# Substitutions in a minibinder against dihydrofolate reductase

The target is dihydrofolate reductase from Halobacteria.

Target sequence: MVELVAIAGVAKNGVIGDGEDIPWHYEEDHNQYKRRVRDHPVIVGRKTYDQMGKIPTTIPIVVTRSPQYSSETGAIYVSSVGEAVMEAEQYSDRVYIIGGQSIYSLFLPYTNRVLISEIPEYDHGSRVFPYLGTDWKIQTVHEYTEFQLVEYVQPNPRSIDG

Starting binder sequence: PSAAERAKAILREFIRTGSPEVRRLGERMIELLDEGTEEAMEEVFELFADLVVPEIFDPDALDPLMELYDAIAEFHIEVVEEAARQ

Predicted starting complex, target first:
């Protein structure tokens, strides 16, 4: 059974970025993010992947309808939510979802945990992290020097098989 | 077209081509988008999750679902901003 973990930095107004650049930089946030995703598959939308590039030590699973136009070696291109999870679970029992907005939302019904870096800034972006709903509970709050990382859990995520 | 109208156009296509469950979900989401309150939008997001389930392996649904979510999220911002002005 595979664990799906969404990980995101989120501004005070809910913004996760403009889809072009990450609007903030906190060394502790980048370090914890890199440590968590190391050696795991990461599910990412094509637009976000084109912006970020490959995160070293990860296996990118890029969600796109048009994989035949993708020539990047080292990335796996998939065209559905189900295909993404099936590919990812061949590599690890834990898979990270790293965005963007639509990708978080598509995988949320199947997501076990959401790790939110609460960035103490407001931002101008139009992209926001999805509504979590009342079934999500805070499990842990990690205190860092300039931000908090909040771990949300959903006790009964849907199964990919139905 | 406005964010709400873009969302409804996509939902009408799901309704036209979908199973009875997809049609029911789409019709309810359109009603909630027409209500346009913060409470209605919370239910729209929950129903979006339900809409994804029958489409999970359909590659043709990928782009429409992503576009639908983006339009819904944009409309939600408009709803929250309008409520704050009142």
């Amino acid at each position: 059974m595979v664990e799906l973990v969404a990980i995101a930095g989120v501004a005070k107004n809910g913004v996760i970025g403009d889809g072009e650049d990450i609007p903030w930089h906190y060394e502790e946030d980048h370090n914890q993010y890199k440590r968590r995703v190391r050696d795991h598959p990461v599910i990412v939308g094509r637009k976000t992947y084109d912006q970020m590039g490959k995160i070293p030590t990860t296996i990118p699973i890029v969600v796109t309808r048009s994989p035949q136009y993708s020539s990047e070696t080292g990335a796996i291109y998939v065209s559905s939510v189900g295909e993404a999870v099936m590919e990812a679970e061949q590599y690890s029992d834990r898979v990270y979802i790293i965005g963007g907005q639509s990708i978080y939302s598509l995988f949320l019904p199947y997501t076990n945990r959401v790790l939110i870096s609460e960035i103490p800034e407001y931002d101008h972006g139009s992209r926001v992290f999805p509504y979590l709903g009342t079934d999500w509970k805070i499990q842990t709050v990690h205190e860092y020097t300039e931000f908090q990382l909040v771990e949300y859990v959903q006790p009964n995520p849907r199964s990919i098989d139905g | 077209p406005s964010a709400a109208e873009r969302a409804k156009a996509i939902l009408r296509e799901f309704i036209r081509t979908g199973s009875p469950e997809v049609r029911r979900l789409g019709e309810r989401m359109i009603e909630l988008l027409d209500e346009g309150t913060e409470e209605a939008m919370e239910e729209v997001f929950e129903l979006f999750a339900d809409l994804v389930v029958p489409e999970i392996f359909d590659p043709d649904a990928l782009d429409p679902l992503m576009e639908l979510y983006d339009a819904i999220a944009e409309f939600h911002i408009e709803v929250v901003e309008e409520a704050a002005r009142q």

All structures and effects on binding described here are computed predictions, not measurements.

(1) F45Q replaces Phe45, a residue in helix 3 of the binder that rests against the target's Tyr131. Introducing it raises the binder's predicted affinity for the target. Gln45 still lies against Tyr131, while elsewhere binder Ile77 gains contact with target Val128 and binder Leu62 leaves target Arg65. The tyrosine apparently needs no aromatic partner, and a polar amide may suit it better, though the distant adjustments could also contribute. F45Q is carried forward.

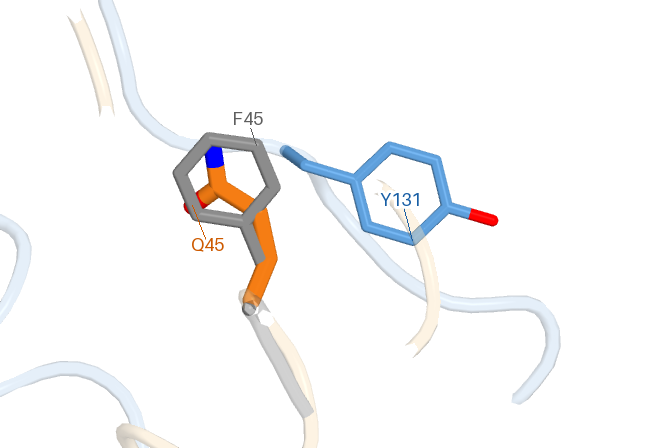
F45Q beside target Tyr131, with the old side chain in gray, the new one in orange and the target's residues in blue. In every panel, a dashed line is a polar contact in that particular model; a bond that most other predictions lack is treated as absent in the text.

(2) F57I alters the loop between helices 3 and 4, where Phe57 lies against the target's Gly82, Met86 and Ile160. The predicted interaction suffers greatly compared with the best design so far. The mutant cannot be placed reliably on the target, so its contacts are unknown. Isoleucine preserves hydrophobicity but branches next to the backbone, a shape that this loop may accommodate poorly. Phe57 stays.

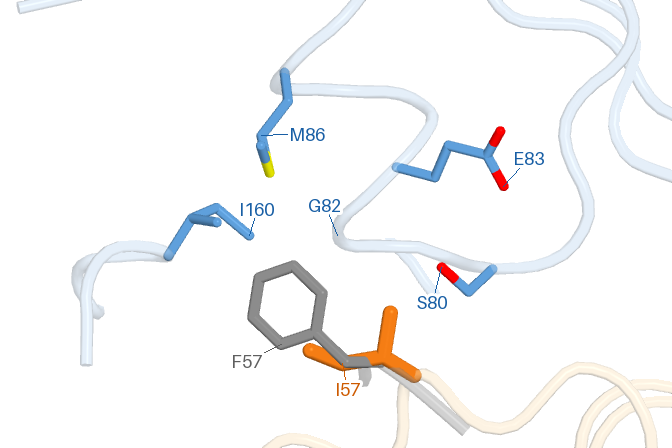
F57I laid onto the earlier design's pose, with target Gly82, Met86 and Ile160.

(3) Y69Q removes a ring in helix 4 that spans the target's Gln101, Ser105 and Pro130. It seems from the prediction that this mutant binds far less strongly than the best design so far. Gln69 touches Ser105 and forms a hydrogen bond with it, but no longer packs against the other two residues. Among other shifts, binder Ile56 loses a backbone hydrogen bond to target Ser80. The new polar contact probably cannot replace the broad surface that the ring covers, and Tyr69 is retained.

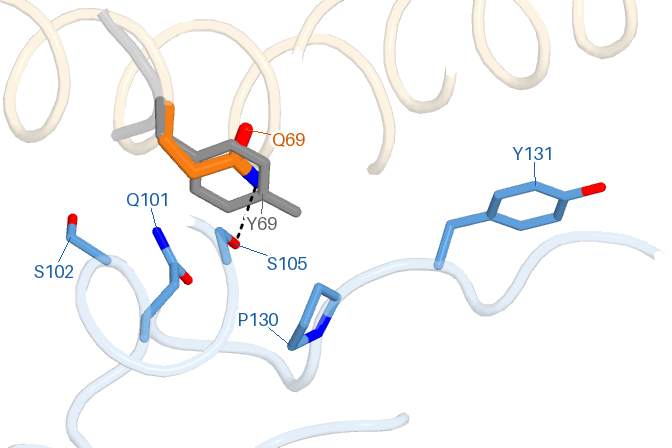
Y69Q with target Gln101, Ser105 and Pro130.

(4) E42S shortens Glu42, which reaches from helix 3 to the target's Tyr131. The substitution renders the binder less potent in modelled binding than the best design so far. Ser42 only grazes the tyrosine. The likely cost is the loss of glutamate's reach, since even a charged side chain can lay its methylene groups against an aromatic ring. The mutant is set aside.

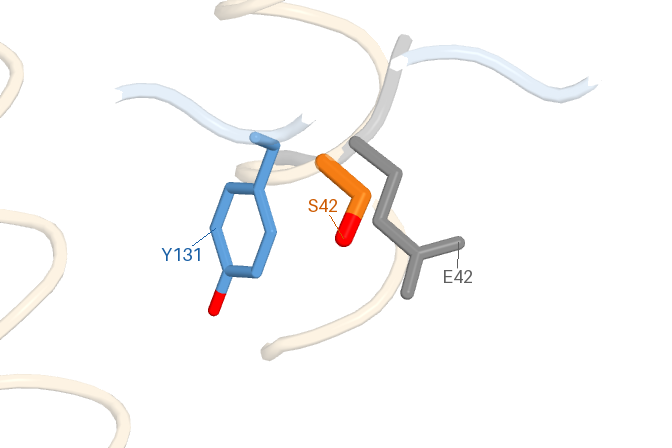
E42S with target Tyr131.

(5) E46W puts a large ring system into helix 3, where Glu46 makes only glancing contact with the target's Tyr131 and Gly133. Per the model, binding moves sharply downward relative to the best design so far. Trp46 does settle against Gly133, so the contacts do not explain the loss. The indole may be too bulky or too hydrophobic for a position so lightly engaged. Glu46 is kept.

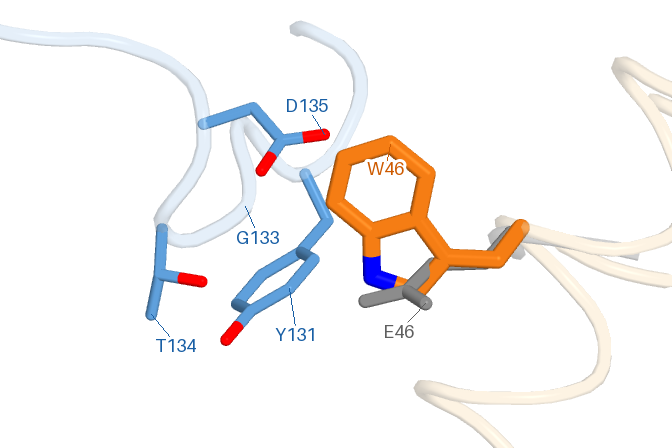
E46W with target Tyr131, Gly133, Thr134 and Asp135.

(6) F57V places a small hydrophobic residue in the loop, removing the ring that meets the target's Gly82, Met86 and Ile160. The predicted result is a much looser binder than the best design so far. No dependable binding arrangement emerges. Valine shares isoleucine's branch at the beta carbon, which adds to the suspicion that this shape fits the loop poorly. The substitution is dropped.

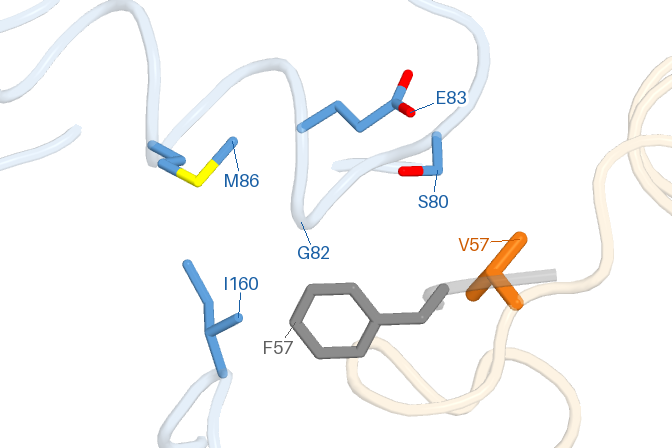
F57V with target Gly82, Met86 and Ile160.

(7) V53D brings a negative charge to helix 3, where Val53 leans on the target's Arg158. Introducing it greatly lowers predicted affinity compared with the best design so far. Although aspartate beside arginine might suggest a salt bridge, the model finds no convincing complex. Valine may serve as a nonpolar partner for the arginine side chain, and a carboxylate in its place could be costly to withdraw from water. Val53 remains.

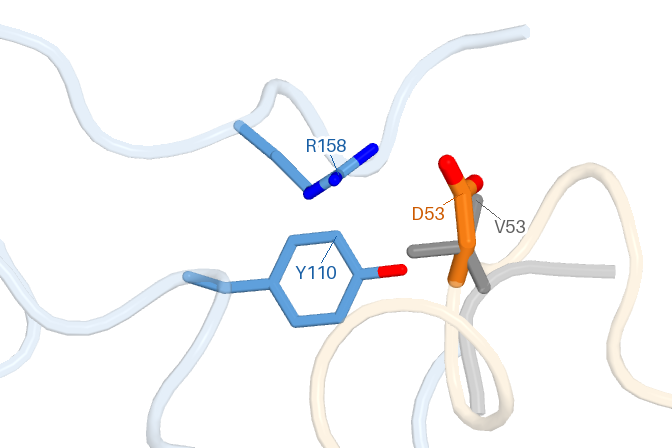
V53D laid onto the earlier design's pose, with target Tyr110 and Arg158.

(8) V53Q exchanges the same valine, in contact with target Arg158, for a longer, neutral amide. The computed interaction suffers heavily relative to the best design so far. The binder's placement is again too uncertain for contacts to be read. Because glutamine is uncharged, charge alone cannot account for both results, and the simpler inference is that position 53 prefers a compact nonpolar group. This mutant is also set aside.

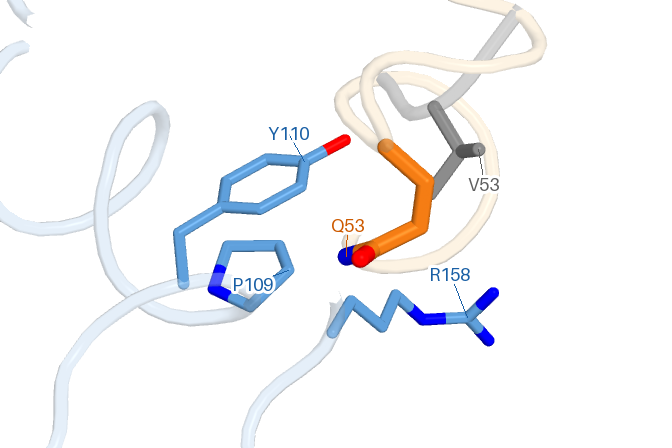
V53Q laid onto the earlier design's pose, with target Pro109, Tyr110 and Arg158.

(9) A49N enlarges Ala49, a helix 3 residue that touches the target's Pro109. In the prediction, the mutant seems to bind more strongly than the best design so far. Asn49 keeps the proline contact without adding a hydrogen bond to the target, and binder Leu62 returns to target Arg65. That return also occurs with Y69Q and E42S, so it is a poor explanation by itself. The amide may fill the space beside Pro109 more fully, but the contacts leave this open. A49N joins F45Q.

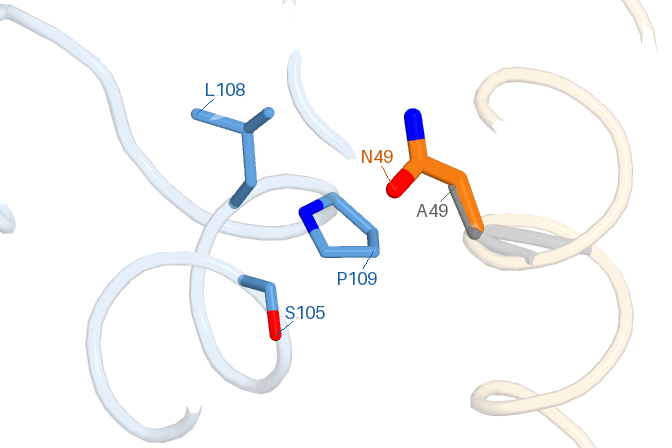
A49N with target Ser105, Leu108 and Pro109.

(10) F57R sets a long, positively charged side chain in the loop, where Phe57 now rests on the target's Gly82 and Met86. It is predicted to render the binder far less potent at binding than the best design so far. Arg57 gives up that packing for a hydrogen bond to the backbone of target Asp161, and the neighboring binder residue, Ile56, loses its backbone hydrogen bonds to target Ser80 and Val81. The new bond plausibly comes at the price of unseating the adjacent main chain. Phe57 is retained.

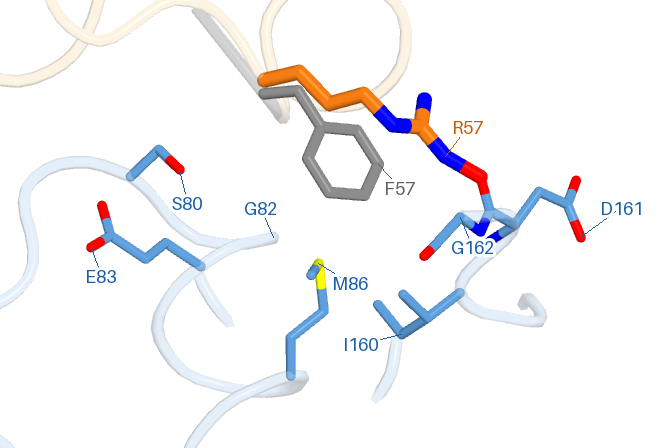
F57R with target Ser80, Gly82, Met86 and Asp161.

(11) I56A trims Ile56, at the end of helix 3, to a methyl side chain. The isoleucine nestles against the target's Val81, Tyr110 and Ile160, while its backbone forms hydrogen bonds with target Ser80 and the main chain of Val81 and Gly82. Per the model, binding moves upward relative to the best design so far. Ala56 loses the packing but keeps all of these hydrogen bonds. This suggests that the position works mainly through its backbone, which a small side chain may allow to sit with less strain. I56A is carried forward with F45Q/A49N.

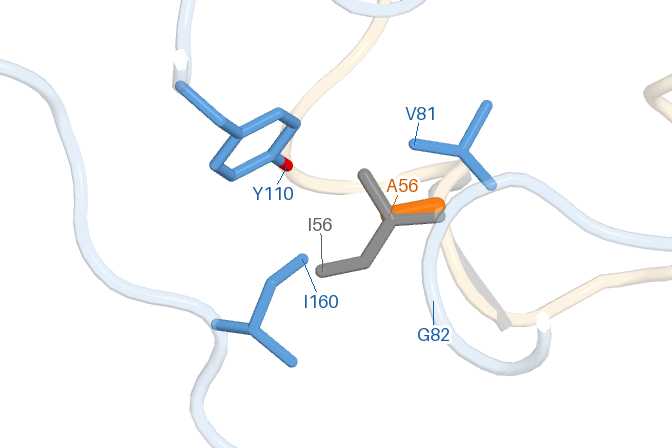
I56A with target Val81, Gly82, Tyr110 and Ile160.

(12) V52K substitutes lysine for Val52, which projects from helix 3 onto the target's Leu106 and Pro109. The mutant is expected to bind far more loosely than the best design so far. The model cannot settle on a position for it. Both of valine's partners are nonpolar, so lysine would probably force extra length and an unpaired charge into a hydrophobic contact. Val52 stays.

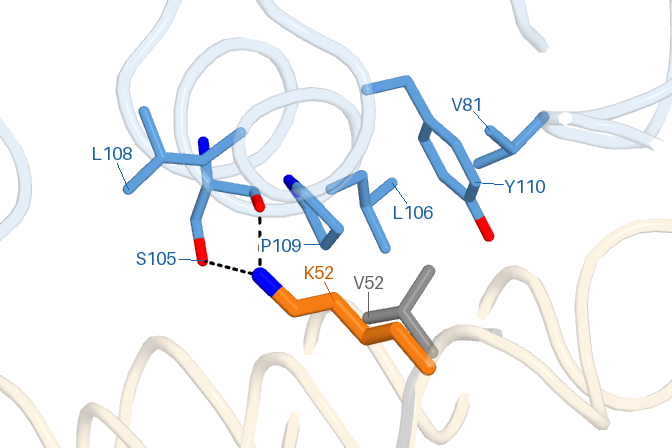
V52K with target Leu106, Pro109 and Tyr110.

(13) F57N gives the loop a short amide in place of the ring that covers the target's Gly82, Met86 and Ile160. Introducing it keeps predicted affinity at about the level of the best design so far. Asn57 merely brushes target Ser80, Gly82, Glu83 and Ile160, and binder Ala56 loses its bond to Ser80 but holds those to target Val81 and Gly82.  Ring packing thus appears dispensable here, so its loss alone is unlikely to explain the other mutants at position 57. Asparagine readily adopts turn conformations and may preserve the loop's shape. However, only this substitution at 57 is made beside Ala56, which could also account for the tolerance. With no clear gain, Phe57 remains.

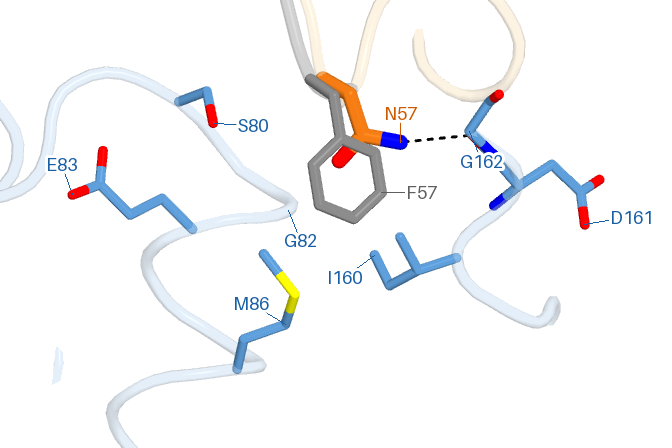
F57N with target Ser80, Gly82, Glu83, Met86 and Ile160.

(14) E46T shortens and neutralizes Glu46 of helix 3, which in the best design so far lies against the target's Tyr131. The predicted interaction is essentially unaffected. Thr46 scarcely reaches the tyrosine, implying that neither this contact nor the negative charge contributes much. The penalty for E46W therefore probably arises from what tryptophan adds. E46T is not adopted.

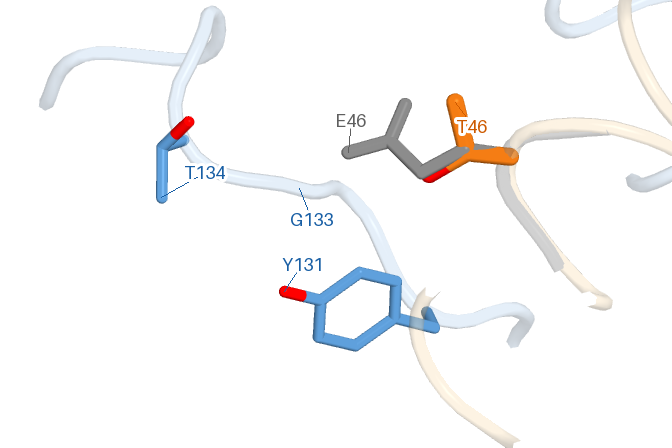
E46T with target Tyr131, Gly133 and Thr134.

(15) E42L replaces Glu42, another helix 3 partner of target Tyr131, with a hydrophobic residue of similar size. In the model, it renders the binder neither appreciably more nor less potent at binding than the best design so far. Leu42 maintains the packing against the tyrosine, and binder Phe57 picks up a contact with target Asp161. Taken with E42S, this suggests that reaching the ring matters more than charge. Glu42 is left in place.

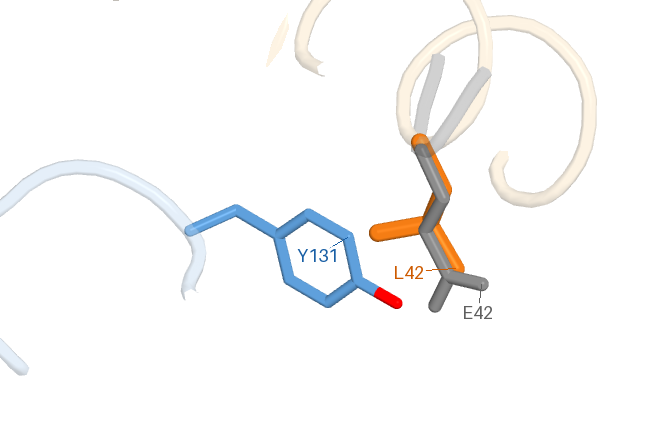
E42L with target Tyr131.

(16) D70H changes Asp70 in helix 4, which forms a hydrogen bond with the target's Gln101 and a salt bridge with its Arg127. The substitution is predicted to render the binder much less potent at binding than the best design so far. No trustworthy complex is obtained. Histidine is bulkier and lacks the negative charge, so it presumably forfeits the salt bridge and fits poorly among these polar partners. Asp70 is retained.

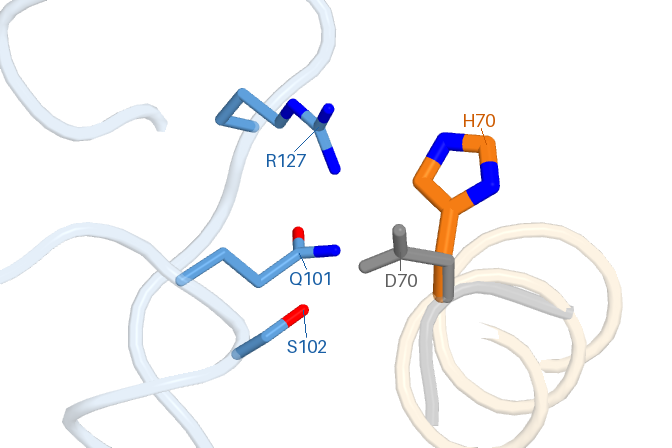
D70H laid onto the earlier design's pose, with target Gln101, Ser102 and Arg127.

The best design overall is F45Q/A49N/I56A. It is predicted to bind far better than the starting design, and its interface is modelled with confidence.

Final binder sequence: PSAAERAKAILREFIRTGSPEVRRLGERMIELLDEGTEEAMEEVQELFNDLVVPEAFDPDALDPLMELYDAIAEFHIEVVEEAARQ

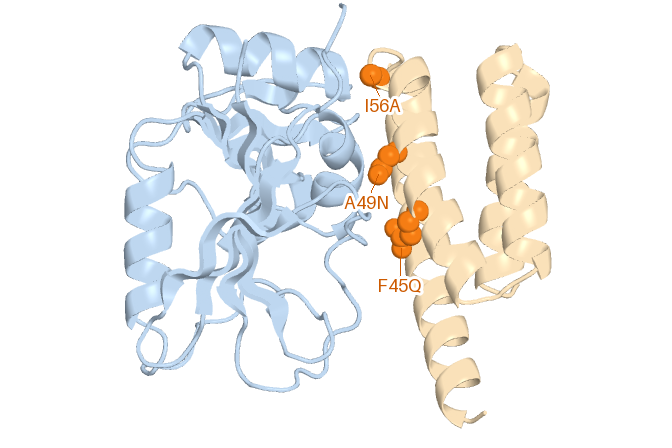
The whole final complex, with the target in pale blue, the binder in pale orange and the side chains changed by F45Q/A49N/I56A as orange spheres.

The predictions favor a binder that presents compact nonpolar side chains from helix 3, with Val52 against the target's Leu106 and Pro109 and Val53 against its Arg158. From helix 4, they favor a broad ring at position 69, spanning target Gln101, Ser105 and Pro130, and a carboxylate at 70 for target Gln101 and Arg127. Near the loop, alanine is preferred to isoleucine at binder position 56, where the important feature appears to be backbone hydrogen bonding to target Val81 and Gly82. The modelled interface also includes packing by the binder's Phe48, Leu62, Leu65 and Met66, and salt bridges from its Asp50 and Asp60 to target Arg158 and Arg65 respectively, though no mutant tests these.

Elsewhere on the binder, the predictions favor glutamine at 45, asparagine at 49 and a side chain at 42 long enough to reach target Tyr131, whether glutamate or leucine. Position 46 accepts glutamate or threonine, and position 57 accepts phenylalanine or, at least beside Ala56, asparagine. The choices to avoid, according to the model, are serine at 42, tryptophan at 46, lysine at 52, aspartate or glutamine at 53, isoleucine, valine or arginine at 57, glutamine at 69 and histidine at 70.